The target is an ATP-binding protein from Bacteroidota, possibly a single domain of it.

Target sequence: MQKEIIVIIGGPGTGKSSIIDSLVAKGYCCYPEISREVTLEAQKRGIEQLFLEDPLLFSQMLLDGRVKQYNNAQNEAHTMVFIDRGIPDVVAYLDYIGDSYPDHFDLACRENNYTKIFILPPWEEIYQSDSERYENFEQAKTIYKHLIETYQKYGYHLIEVPKDSVDNRILYILDKI

Starting minibinder: SEEEDRQVKEMLDLLSKRDEKGMYEVGRNLSPDVYLRIIKYLKERSKDPDYRAMLGIAIALFFMKLDGPLDEN

Here is the predicted structure of the unmutated complex.
Amino acid sequence: MQKEIIVIIGGPGTGKSSIIDSLVAKGYCCYPEISREVTLEAQKRGIEQLFLEDPLLFSQMLLDGRVKQYNNAQNEAHTMVFIDRGIPDVVAYLDYIGDSYPDHFDLACRENNYTKIFILPPWEEIYQSDSERYENFEQAKTIYKHLIETYQKYGYHLIEVPKDSVDNRILYILDKI
Amino acid sequence: SEEEDRQVKEMLDLLSKRDEKGMYEVGRNLSPDVYLRIIKYLKERSKDPDYRAMLGIAIALFFMKLDGPLDEN
């Protein structure tokens, strides 16, 4: 079996964490979503001081962390490695807000190539907010489309995972690898 | 909308005060569209170092919101 470096992407309300948790529970090698670690590091360093020099500092920290995950996955003994979000997610969010960024962000997306990309569509049923659920769902769909466009820009073919139970979604993912 | 206008004003005030707990508490309830309005406002004024710092914080909150960490509190 050839080495597979597999990224699972999806905006809020897609069930991604349940799928990642189940893959871990089944014994697969998974690299976690790193926004929490980056958030904790930013908090330690103090928000105000960090951003005086560079409004993109948080984005840079995410980029560096995701490049590190890619490099670790390349060196991993396991032939199948799952990663929760990818390097292009950073650029997708910056493009979404219309912000410019240094060329090395784009270069990182081009030079660190995953083998498979699975994308999870948002579900209305996953959203928990009563009065705001419909507006948040529509915005989640917009973010979903934007993620697709960004990954396609870097040459990826995205495999959409159907809405289904966690177990069935995992079977679908494993069948498509 | 009028609620979104209120939310934008509220978050800009918290950012200007560097009220870290308030930013997380309010920020977890903001939609992506409200974040876009805040970020646009701050980008237009980012020659001023204070607004540039606020912009950096707003972008970080946006990433945390979309990636999930902000919603976990």
């Amino acid at each position: 079996m050839q080495k597979e470096i597999i990224v699972i992407i999806g905006g809020p309300g897609t069930g991604k964490s349940s799928i990642i948790d189940s893959l871990v529970a089944k014994g697969y090698c998974c690299y976690p979503e790193i926004s929490r670690e980056v958030t904790l590091e930013a908090q330690k360093r103090g928000i105000e001081q960090l951003f005086l020099e560079d409004p993109l500092l948080f984005s840079q920290m995410l980029l560096d962390g995701r490049v590190k995950q890619y490099n670790n996955a390349q060196n991993e003994a396991h032939t199948m490695v799952f990663i929760d979000r990818g390097i292009p997610d950073v650029v997708a969010y910056l493009d979404y807000i219309g912000d410019s960024y240094p060329d090395h962000f784009d270069l990182a997306c081009r030079e660190n190539n995953y083998t498979k990309i699975f994308i999870l569509p948002p579900w209305e049923e996953i959203y928990q907010s009563d009065s705001e659920r419909y507006e948040n769902f529509e915005q989640a769909k917009t973010i979903y489309k934007h993620l697709i466009e960004t990954y396609q820009k870097y040459g990826y073919h995205l495999i959409e995972v159907p809405k289904d139970s966690v177990d069935n979604r995992i079977l679908y993912i494993l069948d498509k690898i | 909308s009028e609620e979104e206008d209120r939310q934008v004003k509220e978050m800009l005030d918290l950012l200007s005060k560097r009220d870290e707990k308030g930013m997380y508490e309010v920020g977890r309830n903001l939609s992506p569209d409200v974040y876009l309005r805040i970020i646009k406002y701050l980008k237009e004024r980012s020659k001023d170092p204070d607004y540039r710092a606020m912009l950096g914080i707003a972008i970080a909150l946006f990433f945390m919101k979309l990636d999930g960490p902000l919603d976990e509190n």

None of these binders was made or assayed, so every structure and every effect on binding is a prediction.

The first candidate combined Ala53Leu, Leu55Val and Ile57Phe in helix 4 of the binder, and it ranked lower than the starting design. Leu53 reached the target's Glu48 and Phe51, while Val55 and Phe57 only kept their predecessors' partners. Meanwhile the binder's Arg18 and Tyr24 lost packing against the target's Glu48 and Gln43, so the added bulk may have displaced its neighbors. The starting design remained the parent sequence, to which further edits were applied.

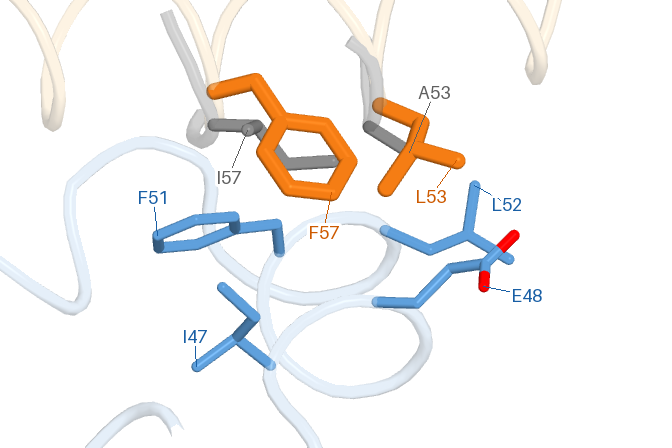
Ile57Phe and Ala53Leu near the target's Ile47, Glu48, Phe51 and Leu52, with old side chains in gray, new ones in orange and target residues in blue. The close-ups each come from a single predicted structure, whose polar contacts are dashed; a bond that most other predictions lack is treated as absent in the text.

With Glu20Leu, Ile39Phe and Ala60His, predicted binding was essentially unchanged. Position 20, in helix 2, let go of the target's Ile47, and Phe39, in helix 3, lay against the target's Ile97 as isoleucine had. His60, in helix 4, kept alanine's contacts with the target's Phe51 and Phe58 and added Thr39. Gains and losses may have cancelled, and the edits were not kept.

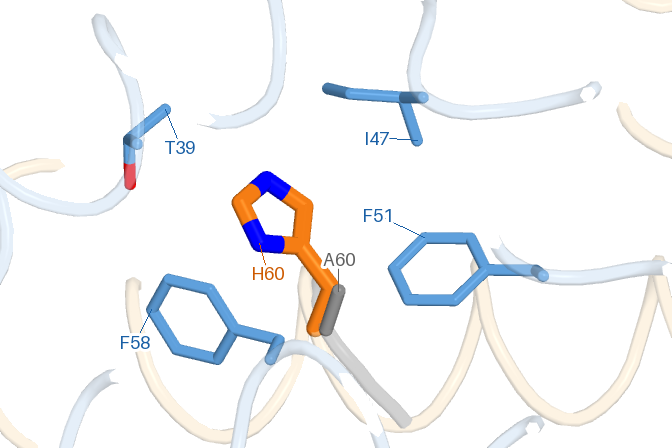
Ala60His with the target's Thr39, Ile47, Phe51 and Phe58.

Arg18Phe, Pro49Val and Phe63Leu together made predicted binding far weaker. In helix 4, Phe63 had filled a hydrophobic pocket formed by the target's Phe58, Leu62, Val90, Tyr93 and Leu94. The smaller leucine touched Ile97 but lost Leu62, Val90 and Leu94. Loop residue 18 also gave up its salt bridge to the target's Glu48, while position 49 had no stable contact in either form. An underfilled pocket is a plausible cause, though the lost salt bridge may have contributed.

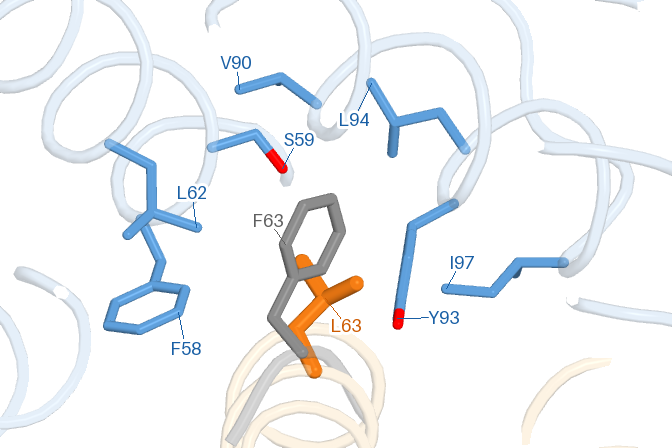
Phe63Leu among the target's Phe58, Leu62, Val90, Tyr93, Leu94 and Ile97.

Glu72Asp, in the binder's tail, left the ranking about where it was. The shorter side chain kept the negative charge and the salt bridge to the target's Arg36, which suggests that either length served. The parent sequence retained glutamate.

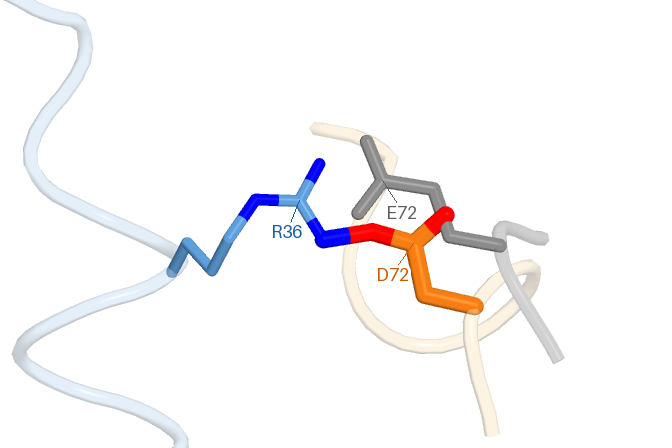
Glu72Asp beside the target's Arg36.

The candidate carrying Phe62His ranked far lower. Phenylalanine at this helix 4 position had rested on the target's Tyr93, Tyr96 and Ile97. Histidine stayed against Tyr93 and hydrogen-bonded to it, but lost the others. A new hydrogen bond apparently could not replace broad nonpolar contact, perhaps because a polar ring must shed water to sit on such a surface.

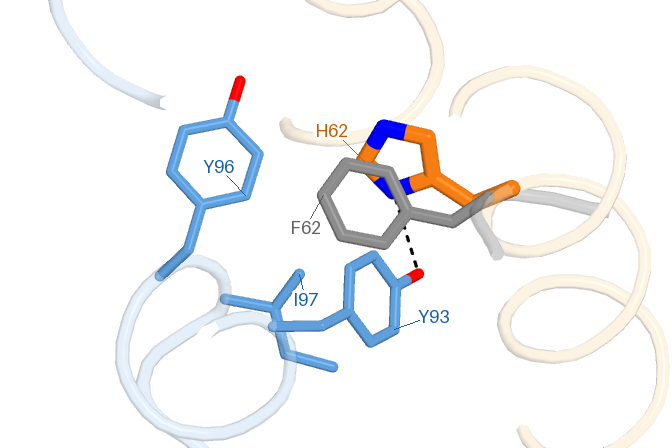
Phe62His with the target's Tyr93, Tyr96 and Ile97.

Next came Glu20Tyr, Asp67Asn and Pro69Met, for which predicted binding was much weaker. Asp67, in helix 4, had formed salt bridges with the target's Arg66 and Arg85 and a hydrogen bond with Tyr93. Neutral asparagine kept only a hydrogen bond to Arg85 and contact with Ser35. Tyr20 left the target's Ile47, Met69 held Arg36 but not Ser35, and the binder shifted. Removing the charge at 67 with little in return may have been costly, but that edit was not isolated.

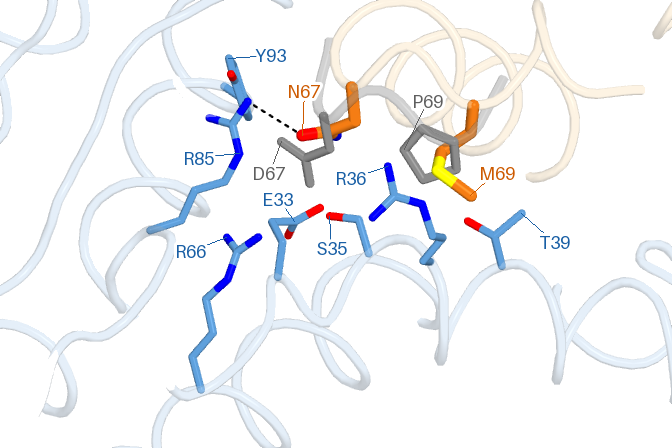
Asp67Asn and Pro69Met near the target's Ser35, Arg36, Arg66, Arg85 and Tyr93.

Pro32Gln, in helix 3, made no appreciable difference to the ranking. Proline had touched the target's Gln139 and Ile143. Glutamine traded Ile143 for packing and a hydrogen bond with Tyr96, and its backbone bonded to Gln139. The exchange appeared to be an even one, and proline stayed.

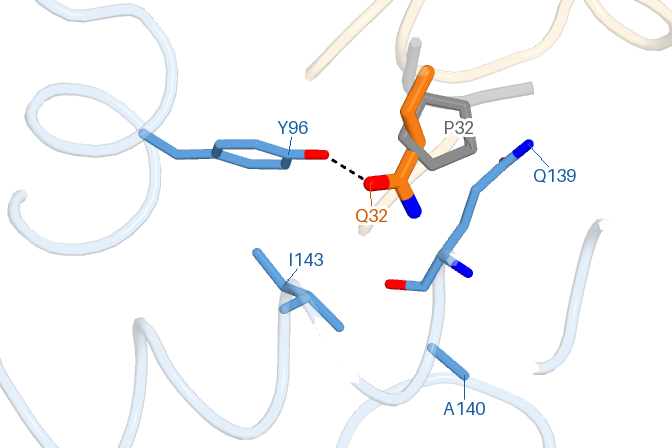
Pro32Gln with the target's Tyr96, Gln139 and Ile143.

After Glu20Gly, predicted binding held steady. Contact with the target's Ile47 vanished along with the side chain, while the binder's Ala53 and Ile57 picked up the target's Leu52 and Glu48. Glutamate seemed dispensable here, although the parent sequence stayed as it was.

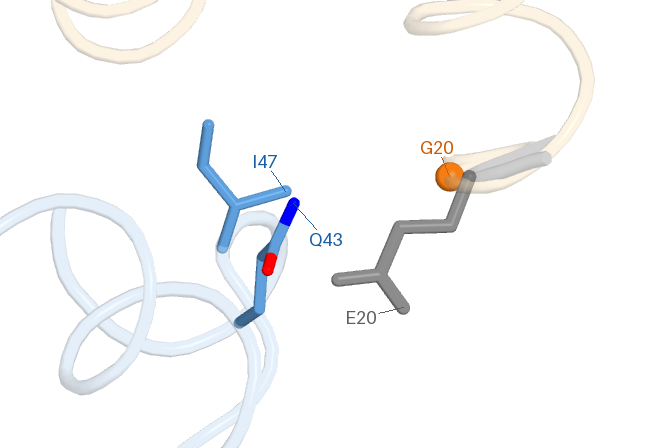
Glu20Gly near the target's Gln43 and Ile47.

Pro69Met on its own gave stronger predicted binding. In the loop after helix 4, methionine lay against the target's Ser35 and Arg36, just as proline had. The binder's Leu66 gained the target's Tyr96, an unfavorable approach between binder Glu4 and target Glu135 eased, and binder Asp67 lost its salt bridge to target Arg66. These contacts do not clearly explain the gain, though a more flexible residue may have let the helix end settle. The result pointed to the accompanying edits as the trouble in the earlier Met69 candidate. This design became the parent sequence.

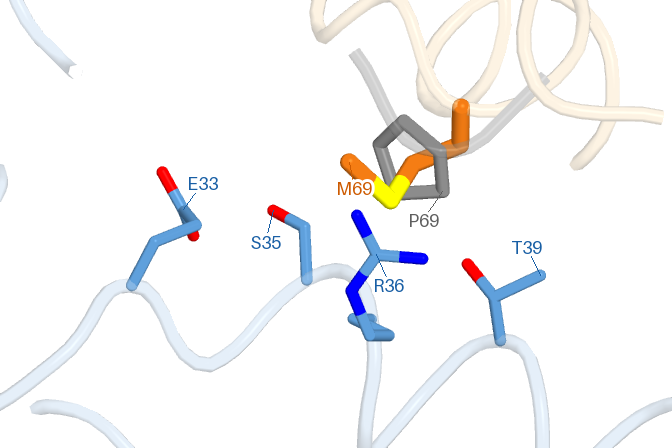
Pro69Met with the target's Glu33, Ser35, Arg36 and Thr39.

Adding Glu20Gly, Ile59Lys and Asp67Phe produced a candidate that ranked higher. Phe67 gave up the salt bridge to the target's Arg85 but escaped the like charge of Glu33, packing against Leu62, Arg85 and Tyr93 while its backbone bonded to Ser35. Unlike asparagine, it offered a broad nonpolar surface in exchange for the charge. Lys59, in helix 4, kept isoleucine's contact with the target's Ile97, reached Asp99 and hydrogen-bonded to the backbone of Gly98.

Gly20 made only glancing contact. The binder shifted, bringing its Met23 onto the target's Phe51 and Leu52 and taking its Leu36 off Tyr96 and Ile97. Credit could not be assigned to any one edit, and all three were carried forward.

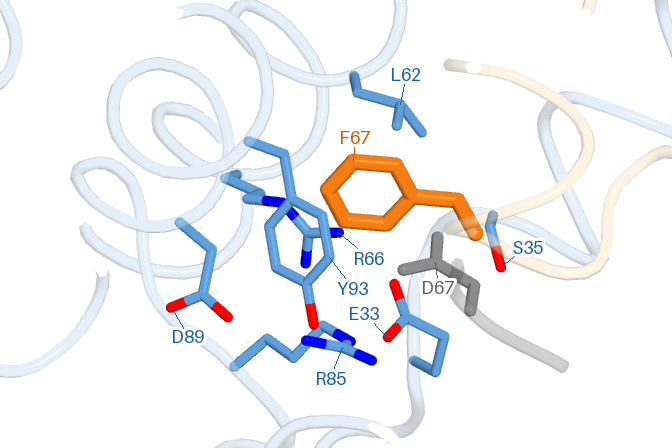
Asp67Phe among the target's Glu33, Ser35, Leu62, Arg85 and Tyr93.

The ranking hardly moved with Pro32Asp. Aspartate kept proline's contact with the target's Gln139 and added packing and a hydrogen bond with Tyr96. As with glutamine, that bond brought no evident benefit, and the edit was dropped.

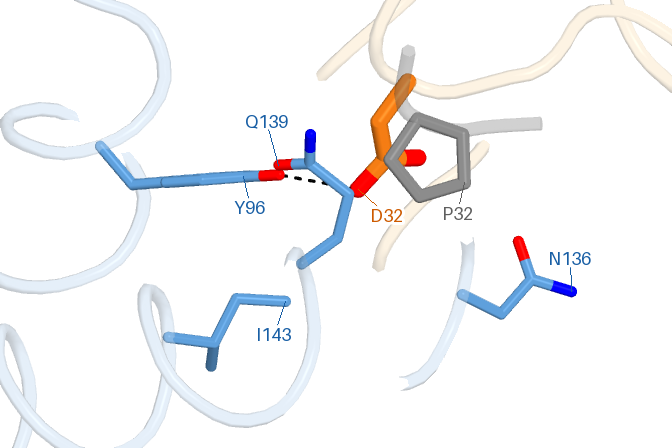
Pro32Asp near the target's Tyr96, Asn136, Gln139 and Ile143.

Ala60Asn left predicted binding much the same. Alanine by now sat against the target's Pro55, and asparagine kept that contact while hydrogen-bonding to the backbone of Phe51 and Asp54. Those bonds may only have repaid the cost of taking the amide out of water. The parent sequence kept alanine.

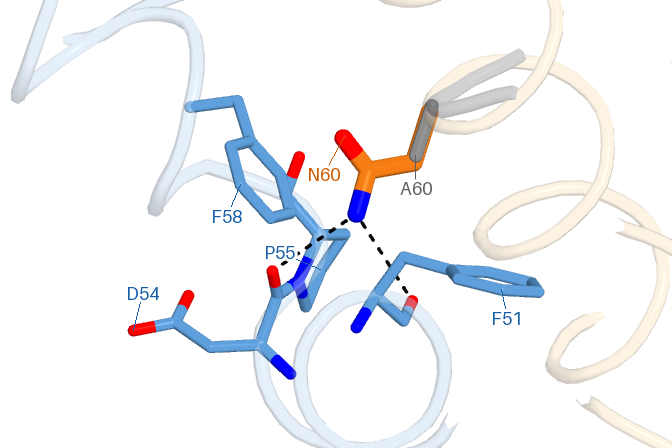
Ala60Asn with the target's Phe51, Asp54, Pro55 and Phe58.

Under Met64His, predicted binding became far weaker. This helix 4 methionine had stretched across the target's Ile47, Phe51 and Phe58, whereas histidine touched only Phe58. The binder's Met69 also lost the target's Val38. A rigid, polar ring probably could not follow this hydrophobic surface as the flexible chain had.

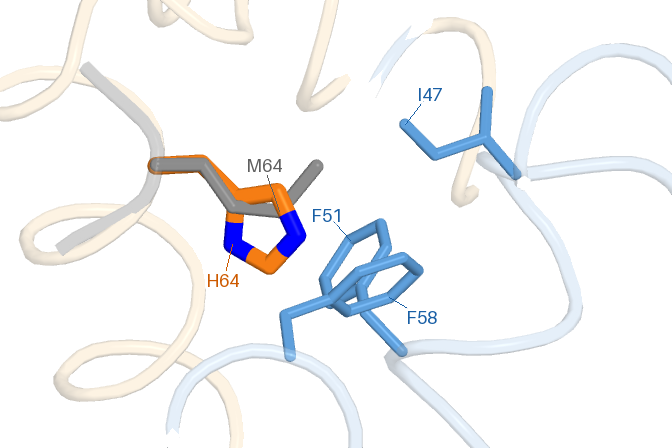
Met64His with the target's Ile47, Phe51 and Phe58.

Ser31Asn, Asp33Met and Leu36Asn, in and just before helix 3, sent the candidate far down the ranking. Asp33 had hydrogen-bonded to the target's Gln139 despite lying near the like-charged Glu135. Methionine removed both the repulsion and the bond, and rested on Glu135. Positions 31 and 36, which had only grazed the target, made no lasting contact as asparagines. The lost hydrogen bond may have mattered, but these modest changes do not fully account for so large a drop.

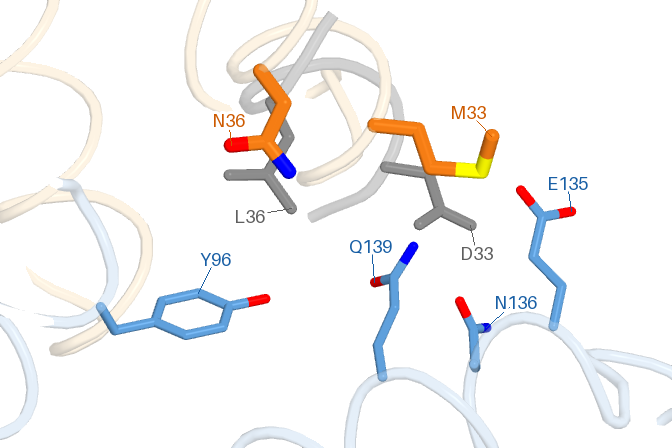
Asp33Met and Leu36Asn near the target's Tyr96, Glu135, Asn136 and Gln139.

For Met11Phe, Met23Leu and Leu36Phe, predicted binding was stronger. Phe36 reached the target's Tyr96 and Ile97, restoring the packing that leucine had lost when the binder shifted. Leu23, in helix 2, kept the target's Phe51 but released Leu52, which the binder's Arg18 took up. Position 11, in helix 1, had no stable target contact before or after. The longer reach of Phe36 is a reasonable explanation, though it was not tried alone. All three edits entered the parent sequence.

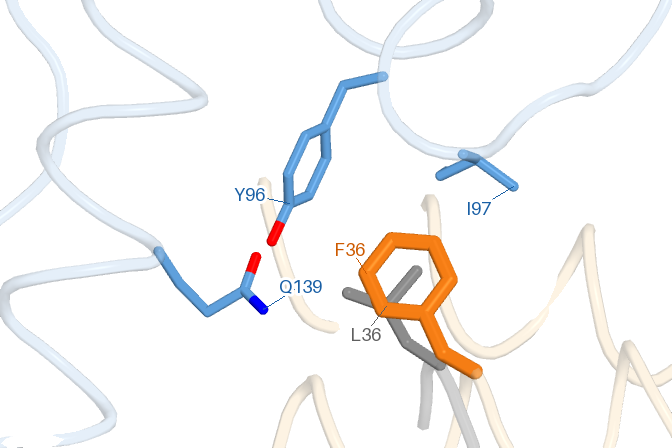
Leu36Phe with the target's Tyr96, Ile97 and Gln139.

A candidate with Arg18Phe, Lys59Ala and Leu61Val ranked far lower. In the parent sequence, Arg18 had touched the target's Leu52, Lys59 had engaged Ile97, Gly98 and Asp99, and Leu61, in helix 4, had lain against Phe51. Shortening the helix residues could have removed support on both flanks, but the complex could not be modelled reliably, so the new contacts were unknown.

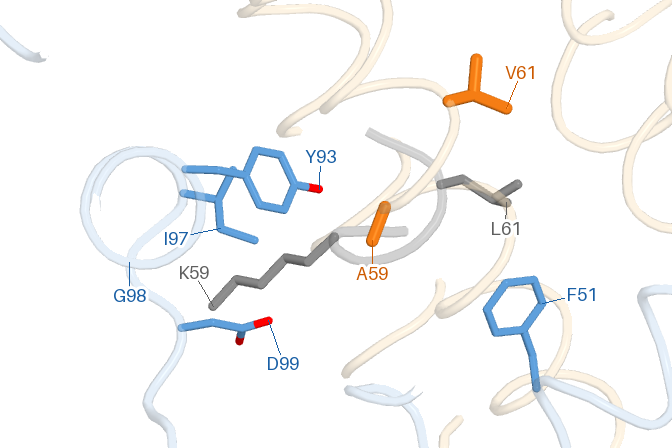
Lys59Ala and Leu61Val with the target's Phe51, Ile97, Gly98 and Asp99.

Arg18Phe, Phe36Gln and Gly56Phe gave much weaker predicted binding. No dependable placement of the binder emerged. Glutamine may have suited the target's Tyr96 and Ile97 poorly, and a ring at helix 4 position 56, where glycine had just brushed the target's Pro55, may have crowded the interface. Every candidate containing Arg18Phe fell sharply, but always in the company of other edits.

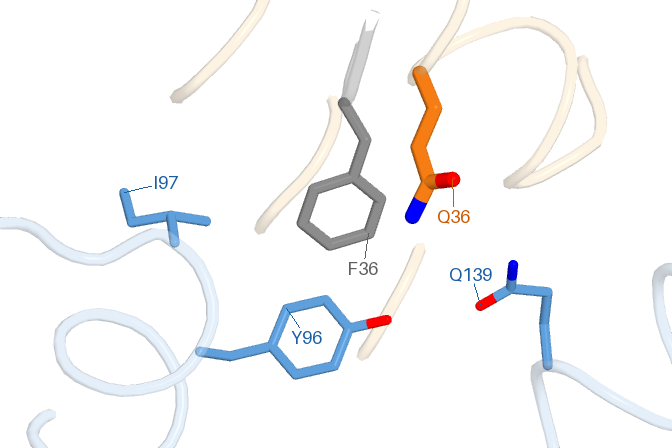
Phe36Gln near the target's Tyr96, Ile97 and Gln139.

The best design carried Met11Phe, Glu20Gly, Met23Leu, Leu36Phe, Ile59Lys, Asp67Phe and Pro69Met. It ranked far higher than the start, and its interface was predicted with confidence.

Final sequence: SEEEDRQVKEFLDLLSKRDGKGLYEVGRNLSPDVYFRIIKYLKERSKDPDYRAMLGIAKALFFMKLFGMLDEN

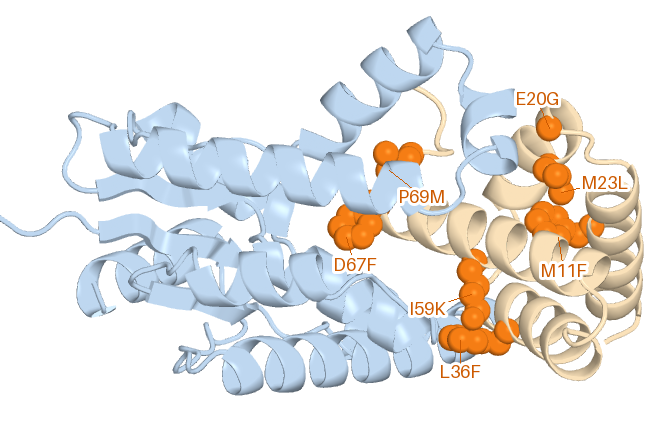
The final complex, with the target in pale blue, the binder in pale orange and side chains that differ from the start as orange spheres.

Overall, the predictions favored a binder whose helix 4 presented large nonpolar side chains. The clearest cases were Phe62, against the target's Tyr96 and Ile97, and Met64, across Ile47, Phe51 and Phe58. Methionine was also preferred to proline at binder position 69, where it ended up against the target's Val38, Phe58 and Leu62. Evidence from combined edits supported phenylalanine at 63 for the pocket around the target's Val90 and Leu94, at 67 against Arg85 and Tyr93, and at 36 against Tyr96 and Ile97. It also favored polar anchors at the edges, with binder Lys59 reaching the target's Gly98 backbone and binder Asp33 bonding to Gln139.

Binder positions 20, 32, 60 and 72 tolerated the single edits tried, and extra hydrogen bonds from 32 or 60 earned nothing. The predictions argued most firmly against polar histidine at 62 or 64. More tentatively, they discouraged shrinking the side chain at 63, placing an amide at 36 or 67, and replacing Arg18 with phenylalanine.